# Nanobody design against mouse Wdr54

The target was WD repeat-containing protein 54 (Wdr54) from Mus musculus.

Target sequence: MFRRERSIPLRSSAAALSNNLSVLQLPARDLTHFGVVHGPSAQLLSAAPEGVPLAQRQLHVKEGAGVSPPLITQVHWCVLPFRVLLVLTSHRGIQMYESDGSVMVYWHALDSGDASSVQAMFARGIAASVHFICVGTCSGRVLVFDIPAKGPNIVLSEELAGHQTPITDIATERAQGQDGVADMVTADDSGVLCVWRSGPEFTLLTRIPGFGVPCPSVQLWQGIVAAGYGNGQVRLYDASTGALHVQISAHARTISALDLAPEVGKLLSAAEDTFVHIWKLNRNPESGSIEVEHCHGECISDTQVCGARFCDPLGSSFAVTGYDLAEILRFGTV

Starting nanobody, numbered sequentially along the chain: EVQLLESGGGEVQPGGSLRLSCAASGFTFSSYDISWYRQAPGKQREWVSTIRSGGSTNYAESVKGRFTISRDNAKNTLYLQMSSLRAEDTAVYYCAAYSDEWSLSYDYWGQGTLVTVKP

Predicted structure:
């Protein structure tokens, strides 16, 4: 049973963006870092288990030569084998920072074309895959950055083509993969999903066609693709075959966040219908079929959920951001 | 210049008690979060307990109810009171400190003190 705990104040309310809560879990230090976007800025908070912020910092969209508005789409901690980078995506490009947000180590401006382009440019969707950071774009291309173990010598090493509409989210395999290979799922505004395998070049393993509904949020765990859709459905696919195993009418409105507690196989879904649901995922060892069990439902009264994340790998606590809400709500088991 | 010096280790019978100390110097002890870690022969170092600068405490599940962490900021000293000791508690115990809430790792480590629980 979850109960509401002490909230963490924000300087500005959370913007109405899907996936508008990022978490870096530091259980050995008994700390959690939070990232929340509002317009041209992102707030970073480091908080103790009591919900008291111990430190905070703000990041801002870089001043650029282009005409794109200074709006951030996402902030995310990318955990790599040798370092942790904080990545910020916006309508102007991609900013990468040391993990504490204090130093920008890399900037990639989006090539908007000259004034002949009438389409809004933006980056959206961020994940770490082994020593790569992958970032989605509004064209459906995924940019792959090769990250050195130390120093600023980051290079754009590859562009992935698999999508024809803007990338919404990217997620890397959450199960313990130990061999320097990680699978990754990308999602777009048409609901198309692509599953990739990292390597010297990224390889497309599976393409799952859309059905006319955007897919704002995805997760990948033990070869299970969990996708949250604009119509409130959660769908579970086999990552290797693309077969749909489970379709749940989980929410009444757009799913704005999915997260996963990888040590226990729990999936969190959150939506504009003000609900957060927790599901248990399993794979039948004999048939290989993906199975799901509903574990918990929480009504977040008076707000449309923009972001939701587990705060520990066992899924015993989670945090929520809501549209126009100037605090991060926290929930924990008794 | 910075030092963390553990002491109080030794041999003890199962069910016995020991109190470990970690004396700190060369930094502002009261501002730091301090943890105990342990490393058994042939195993990786594991987290045991943390006490924060504000006094709140957390424990690994394997030691909850048996170990108590505390600090005396006037003496710049961290303590670990261990009771109901078991053979599995045999390890070198280390203290570790950090000052920056954003840091991903500990700033300072001690050299360790050996605890042996004998049958």
């Amino acid at each position: 049973m979850f109960r509401r705990e002490r909230s963490i104040p924000l300087r500005s309310s959370a913007a109405a963006l899907s996936n508008n809560l990022s978490v870096l879990q530091l259980p050995a230090r008994d700390l959690t870092h939070f990232g929340v976007v509002h317009g041209p800025s992102a707030q970073l908070l480091s908080a103790a288990p009591e919900g008291v912020p111990l430190a905070q910092r703000q990041l801002h969209v870089k001043e650029g030569a282009g005409v794109s508005p200074p709006l951030i789409t996402q902030v995310h901690w990318c955990v790599l084998p040798f370092r942790v980078l904080l990545v910020l995506t916006s309508h102007r490009g991609i900013q990468m920072y040391e993990s504490d947000g204090s130093v920008m180590v890399y900037w990639h401006a989006l090539d908007s074309g000259d004034a002949s382009s009438v389409q809004a440019m933006f980056a959206r969707g961020i994940a770490a895959s082994v020593h790569f950071i992958c970032v989605g774009t509004c064209s459906g291309r995924v940019l792959v950055f090769d990250i050195p173990a130390k120093g600023p010598n980051i290079v754009l090493s590859e562009e992935l083509a698999g999508h024809q509409t803007p990338i919404t989210d990217i997620a890397t395999e959450r199960a313990q993969g130990q061999d320097g290979v990680a699978d990754m799922v990308t999602a777009d505004d048409s609901g198309v999903l692509c599953v990739w395998r990292s390597g010297p070049e990224f390889t497309l393993l599976t393409r799952i066609p859309g059905f006319g509904v955007p897919c704002p949020s995805v997760q990948l765990w033990q070869g299970i693709v969990a996708a949250g859709y604009g119509n409130g459905q959660v769908r579970l696919y086999d990552a290797s075959t693309g077969a749909l195993h489970v379709q749940i009418s989980a929410h009444a409105r757009t799913i704005s966040a999915l997260d996963l507690a990888p040590e226990v196989g729990k999936l969190l879904s959150a939506a504009e219908d003000t609900f957060v649901h927790i599901w248990k995922l399993n794979r039948n060892p004999e048939s290989g079929s993906i199975e799901v069990e509903h574990c918990h439902g929480e009504c977040i009264s008076d707000t449309q959920v923009c972001g939701a994340r587990f705060c520990d790998p066992l899924g015993s606590s989670f945090a929520v951001t809501g549209y126009d809400l100037a605090e991060i709500l926290r929930f924990g088991t008794v | 210049e910075v030092q963390l010096l553990e002491s109080g280790g030794g041999e003890v019978q199962p069910g016995g008690s020991l109190r470990l100390s970690c004396a700190a110097s060369g930094f502002t002890f009261s501002s730091y979060d301090i943890s105990w870690y342990r490393q058994a022969p042939g195993k990786q170092r594991e987290w045991v307990s943390t006490i924060r600068s504000g006094g709140s405490t957390n424990y690994a599940e394997s030691v909850k109810g048996r170990f108590t962490i505390s600090r005396d900021n006037a003496k710049n000293t961290l303590y670990l009171q261990m009771s109901s000791l078991r053979a599995e508690d045999t390890a070198v115990y280390y203290c570790a400190a950090y000052s920056d809430e954003w840091s991903l790792s500990y700033d300072y480590w001690g050299q360790g003190t050996l605890v042996t629980v004998k049958p």

Nothing here was measured: all structures were computed, and every effect on binding was judged from how a structure prediction model rated the interface.

## Round 1: S56R/N58Y/E101Y

The binder mutations S56R/N58Y in CDR2 and E101Y in CDR3 left computed binding as poor as at the start. They added a positive charge and aromatic surface and removed an acid, but neither design could be placed reliably on the target. The starting design remained the reference.

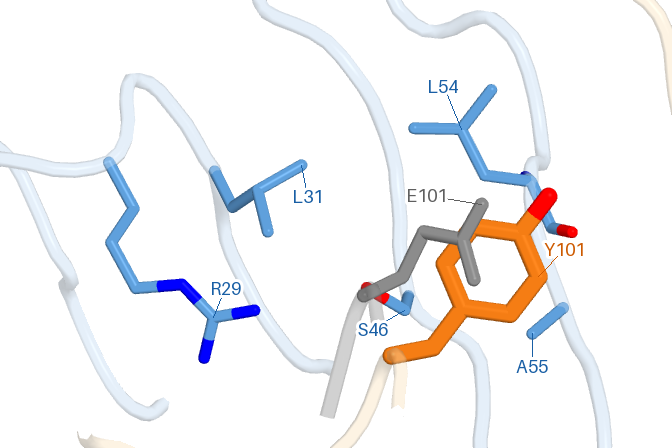
Binder E101Y with target R29, L31, S46, L54 and A55; close-ups show the old side chain in gray, the new one in orange and target residues in blue. The close-ups each come from a single predicted structure, whose polar contacts are dashed; the description keeps to bonds found in a majority of the models.

## Round 2: S56R/W102G

Pairing S56R with W102G in CDR3 gave an equally poor result in silico. Glycine removed a large aromatic group and probably loosened the loop, but there was no dependable binding mode from which to read contacts. Neither mutation was kept.

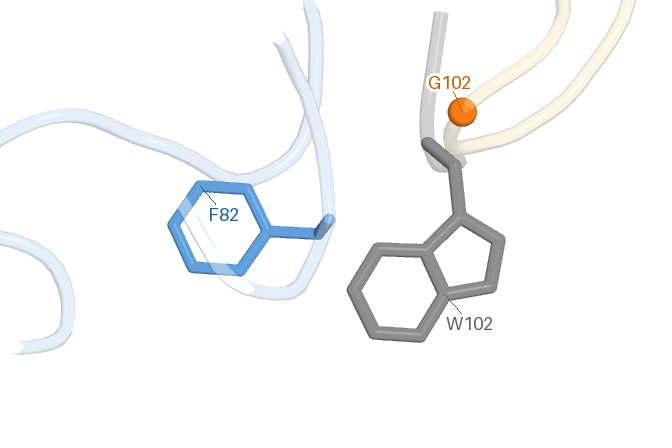
Binder W102G with target F82, the old binder superposed on the new pose.

## Round 3: E101Y

On its own, E101Y made no difference to predicted binding. Exchanging this CDR3 acid for an aromatic ring was not enough to settle the nanobody on a site, and the reference stayed as it was.

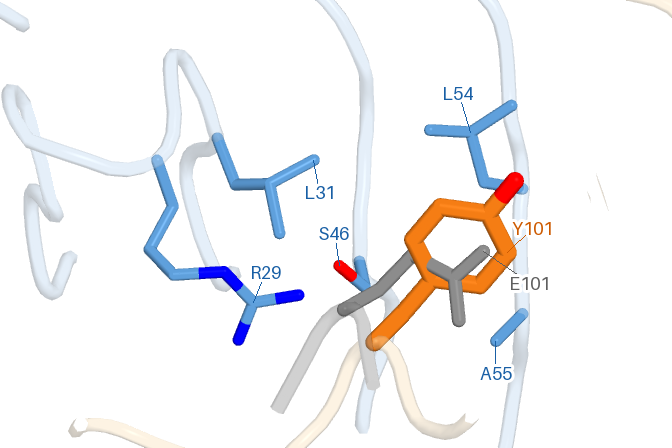
Binder E101Y with target R29, L31, S46, L54 and A55.

## Round 4: E101Y/S105G

With E101Y/S105G, computed binding stayed just as low. Glycine allowed the CDR3 backbone more freedom a little beyond the tyrosine, yet the binder's placement remained uncertain. The pair was dropped.

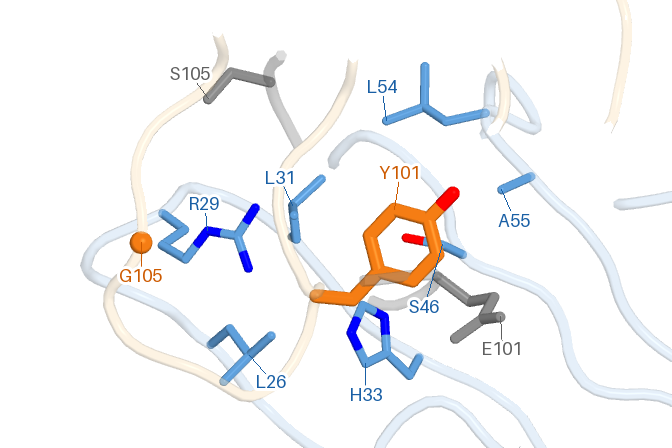
Binder E101Y/S105G with target L26, R29, L31, H33, S46, L54 and A55, the old binder overlaid on the new pose.

## Round 5: S56Y/E101Y

S56Y/E101Y, which put a tyrosine in both CDR2 and CDR3, performed as poorly in silico as the starting design. No trustworthy contacts could be assigned to either ring. This variant nevertheless became the reference, so both mutations were carried forward without evidence of a benefit.

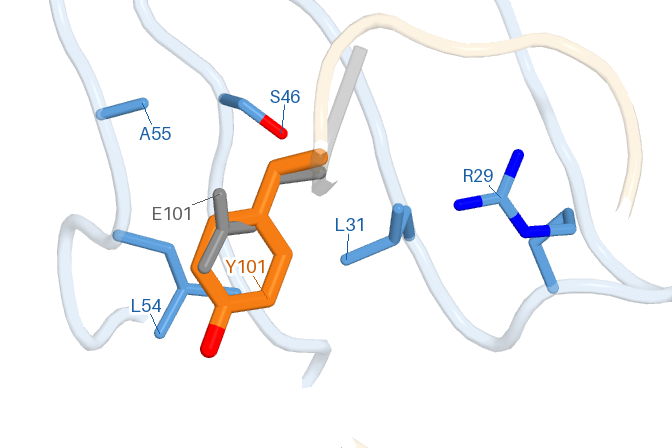
The binder's E101Y mutation beside target R29, L31, S46, L54 and A55.

## Round 6: D33Y/Y56S

D33Y/Y56S left predicted binding at the same poor level. An aromatic ring replaced the CDR1 acid while position 56 returned to serine, and the complex was still ill defined. The reference kept D33 and Y56.

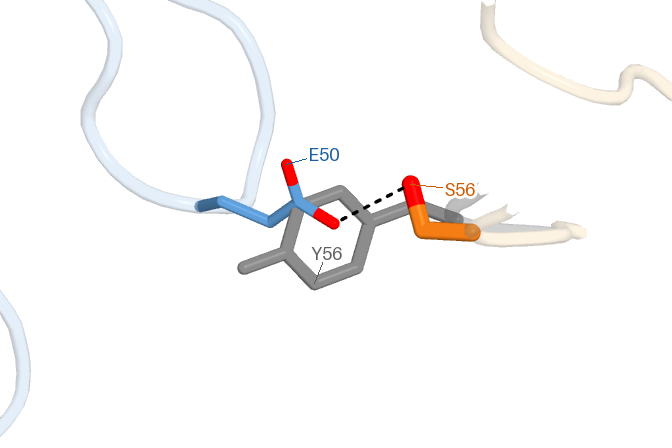
Binder Y56S with target E50, the old binder superposed on the new pose.

## Round 7: Y56R/A97R

Introducing Y56R/A97R did not move computed binding from its low level. Long, positively charged side chains in CDR2 and at the base of CDR3 produced no convincing arrangement on the target, and the variant was set aside.

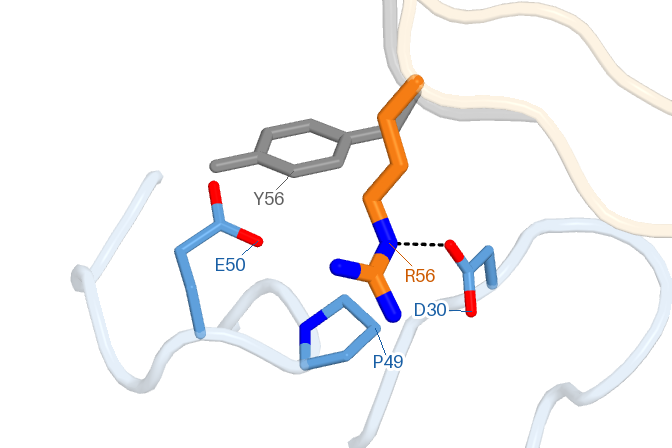
Binder Y56R with target D30, P49 and E50, the old binder overlaid on the new pose.

## Round 8: D33E/Y56K/A97R/Y106T

The D33E/Y56K/A97R/Y106T variant was predicted to bind far more tightly and became the reference. Where there had been no reliable contacts, a defined interface appeared. Binder E33 in CDR1 formed a salt bridge with target R29, and binder K56 in CDR2 formed salt bridges with target D30 and E50. In CDR3, R97 and T106 made no consistent contact with the target.

Glutamate reaches farther than aspartate and lysine complements an acidic patch, so charge matching was a plausible explanation. The mutations arrived together, however, and an indirect effect on the shape of CDR3 could also have contributed.

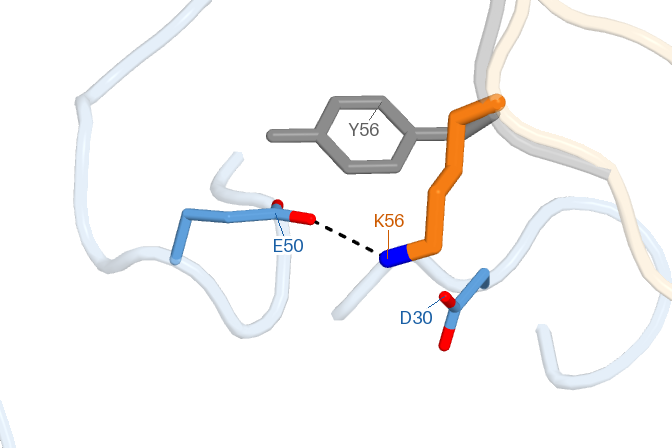
Binder Y56K with target D30 and E50, the old binder superposed on the new pose.

## Round 9: D100E/L104N

After the CDR3 mutations D100E/L104N, computed binding went down sharply, and the pair was rejected. In the reference, binder D100 made a backbone hydrogen bond to target R29, and binder L104 rested against target L24, L26, V84 and S99. The variant no longer had a well-defined position on the target.

A polar asparagine probably suited that largely hydrophobic patch poorly, although the longer acid at position 100 could also have disturbed the loop.

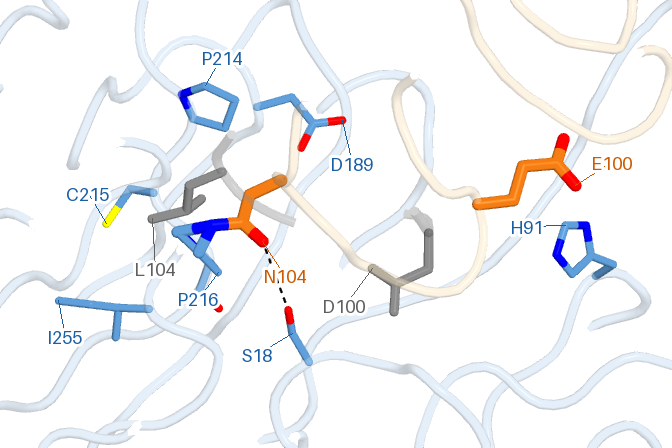
Binder D100E/L104N with target S18, H91, D189, P214, C215, P216 and I255, the old binder overlaid on the new pose.

## Round 10: K56R/S99P

K56R/S99P slightly outperformed the reference in silico and replaced it. Binder R56 kept the lysine's salt bridges with target D30 and E50 and added packing against target P49. Binder position 99, in CDR3, had no lasting target contact as either serine or proline. The small gain could have come from arginine's broader surface or from a stiffer loop.

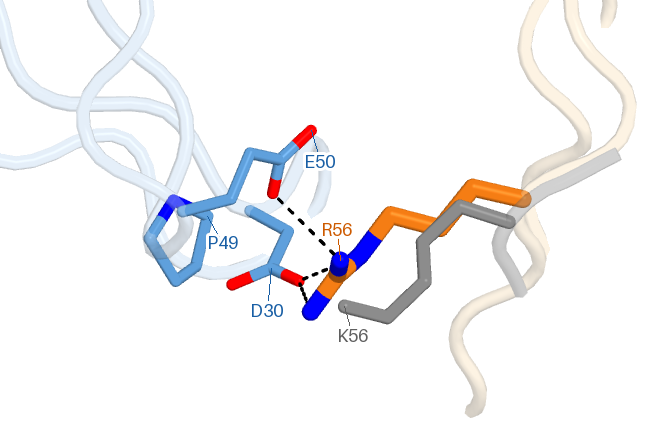
Binder K56R with target D30, P49 and E50.

## Round 11: R56H/P99S

With R56H/P99S, computed binding went up, and both mutations were carried forward. Binder R56 had paired with target D30 and E50 and touched P49, whereas H56 hydrogen-bonded to target D30 and lay against it. The restored binder S99, like the proline, did not engage the target.

This design differed from that of round 8 only at position 56, so the successive gains favored histidine over lysine there. A compact polar ring fitted to target D30 may have been worth more than salt bridges made by a long, flexible side chain.

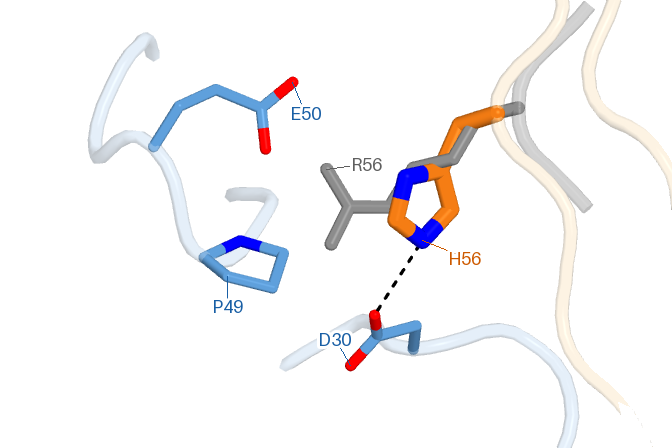
Binder R56H with target D30, P49 and E50.

## Round 12: H56Y/Y98H/Y108H

The H56Y/Y98H/Y108H variant was predicted to bind far more weakly and was discarded. In the reference, binder H56 hydrogen-bonded to target D30, Y98 in CDR3 leaned on target R29, and Y108 at the end of CDR3 had no regular partner on the target. After the mutations, the binder could not be placed with confidence.

Tyrosine may have been too long to reproduce histidine's fit at position 56, or the smaller ring at 98 may have covered target R29 less well. This round could not separate the causes.

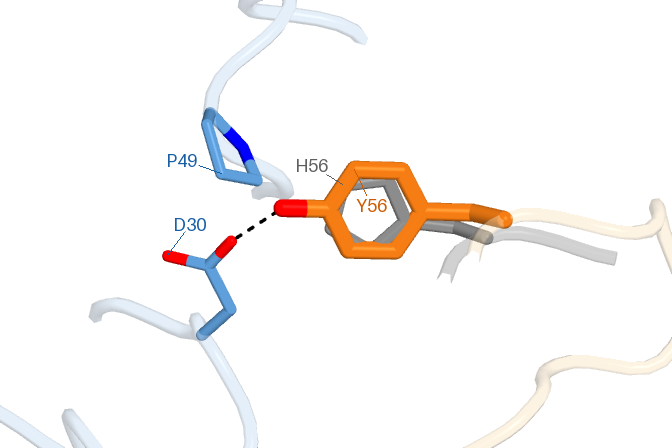
Binder H56Y with target D30 and P49.

## Round 13: L104I

L104I in CDR3 left computed binding about the same. Isoleucine kept the leucine's contacts with target L26, V84 and S99 but not L24. Elsewhere, binder W102 gained a backbone hydrogen bond to target H33, while binder Y101 lost its packing against target A55. The patch appeared to tolerate another aliphatic side chain of the same size, perhaps with gains offsetting losses. The reference retained L104.

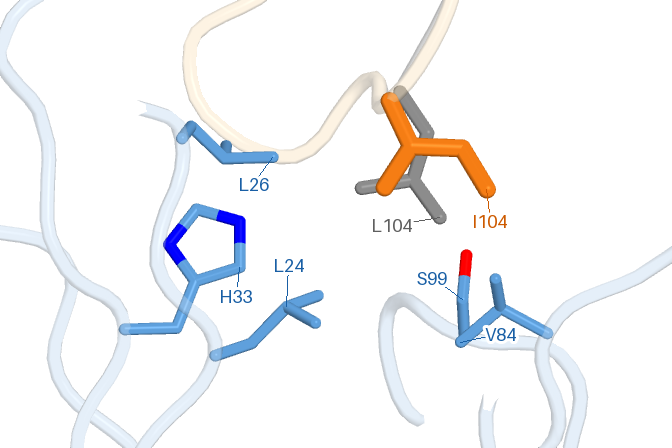
Binder L104I with target L24, L26, H33, V84 and S99.

## Round 14: S53R

The CDR2 mutation S53R underperformed in silico and was not kept. Neither serine nor arginine made a persistent contact with the target, so the contacts did not explain the loss. Extra bulk and positive charge next to binder R52 may have affected the loop indirectly.

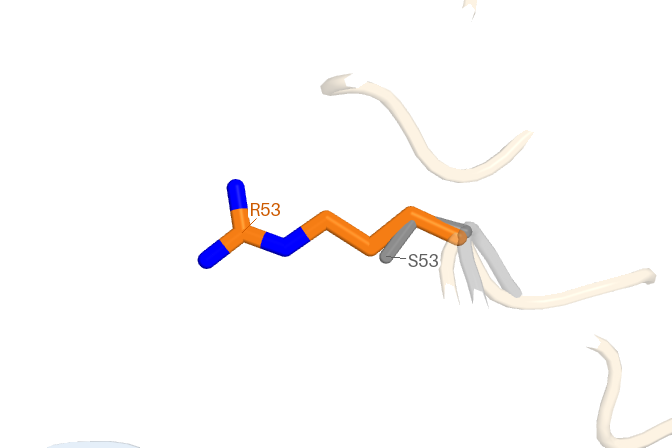
Binder S53R, with no target residue near enough to be drawn.

## Round 15: L104F/Y108H

L104F/Y108H in CDR3 lowered computed binding, and the reference was retained. Binder F104 kept the leucine's contacts with target L24, L26, V84 and S99 and also reached target H33 and W77. Binder position 108 still had no stable contact. Binder N58 gained a hydrogen bond to target D30, and binder W102 a backbone hydrogen bond to target H33, but binder D100 came close to the like-charged target D100.

The larger ring may have shifted the loop and brought those acids together, outweighing the added contacts. Y108H, also present in round 12, could have carried a cost of its own.

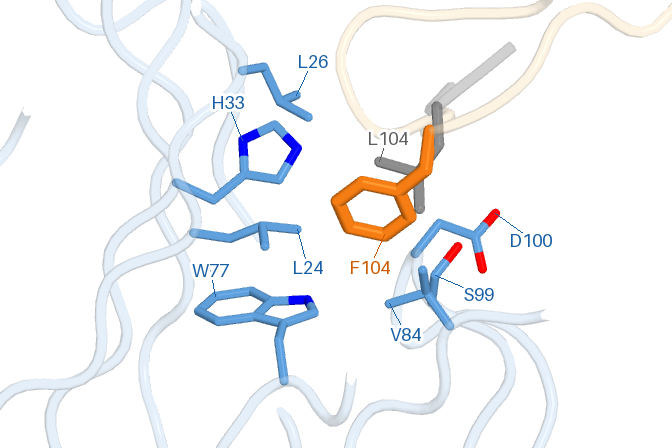
Binder L104F with target L24, L26, H33, W77, V84, S99 and D100.

## Round 16: T50H

With T50H at the start of CDR2, the nanobody was predicted to bind slightly more tightly, and it became the reference. Threonine had only grazed target A28, whereas histidine packed against target R29. Binder Y101 meanwhile lost its contact with target A55. The flat ring probably offered the target arginine a better surface than the short threonine had.

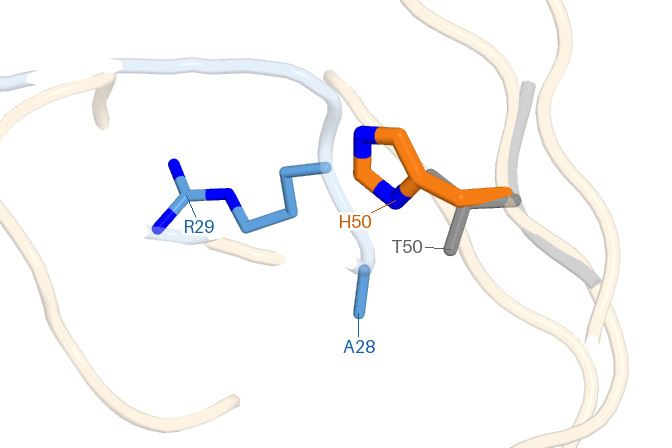
Binder T50H with target A28 and R29.

## Round 17: G54S/Y108V

G54S/Y108V performed about on a par with the reference in silico and was not adopted. In CDR2, S54 brushed target E50, where glycine had made no regular contact. Binder position 108 had no steady partner as either tyrosine or valine. Binder Y101 gained a backbone hydrogen bond to target H33 and recovered its packing against target A55, but these additions brought no clear predicted benefit.

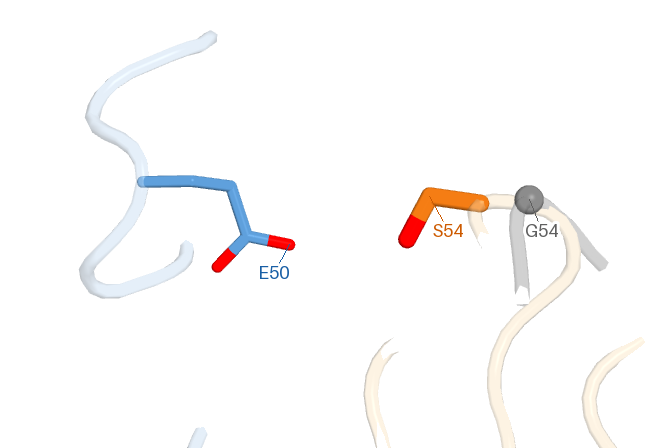
Binder G54S with target E50.

## Round 18: S105E/T106L

Following S105E/T106L, computed binding went up slightly, and both mutations were kept. Neither CDR3 position touched the target consistently before or after, leaving the gain unexplained by direct contacts. Either mutation might have helped position the adjacent stretch of the loop, which did meet the target.

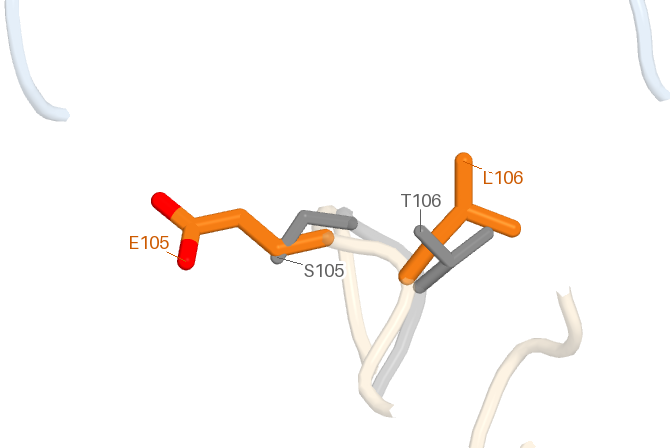
Binder S105E/T106L, with no target residue close enough to be shown.

## Final design

The best design overall came from round 18 and was predicted to bind far more tightly than the start, with a confidently modelled interface. It carried D33E/T50H/S56H/A97R/E101Y/S105E/Y106L.

Final sequence: EVQLLESGGGEVQPGGSLRLSCAASGFTFSSYEISWYRQAPGKQREWVSHIRSGGHTNYAESVKGRFTISRDNAKNTLYLQMSSLRAEDTAVYYCARYSDYWSLELDYWGQGTLVTVKP

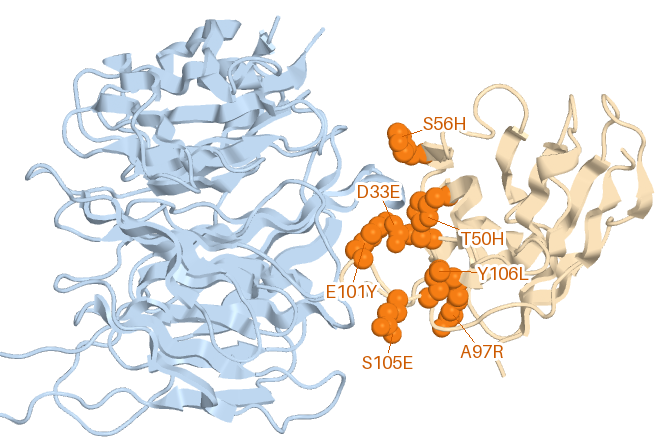
The whole final complex, with the target in pale blue, the binder in pale orange and side chains that differ from the start as orange spheres.

## What the predictions favored

The predictions favored a binder that surrounded target R29 and D30. Target R29 was met by a glutamate at binder position 33, rings at 50 and 98, and backbone hydrogen bonds from binder D100, Y101 and S103. Target D30 was best served by a compact hydrogen-bonding histidine at binder position 56, although lysine and arginine also supported the modelled interface. Binder R52 and N58 hydrogen-bonded to the backbone of target P27 to D30, R52 also paired with target E50, and framework W47 covered target A28.

Beside this polar center, the favored designs presented hydrophobic CDR3 side chains. Binder Y101 lay against target L31 and L54, and binder W102 spread across target H33, L44 to S46, A55 to R57 and D100, though neither ring was mutated once the interface had formed. Binder position 104 did best as leucine or isoleucine, facing the patch around target L26 and V84.

The changes to avoid, by these predictions, were arginine at binder position 53 and the combinations D100E/L104N, H56Y/Y98H/Y108H and L104F/Y108H. Those combinations suggested caution with a polar or bulky residue at 104, with changing the rings at 56 and 98, and with pushing an acid toward target D100, although none of these effects was isolated.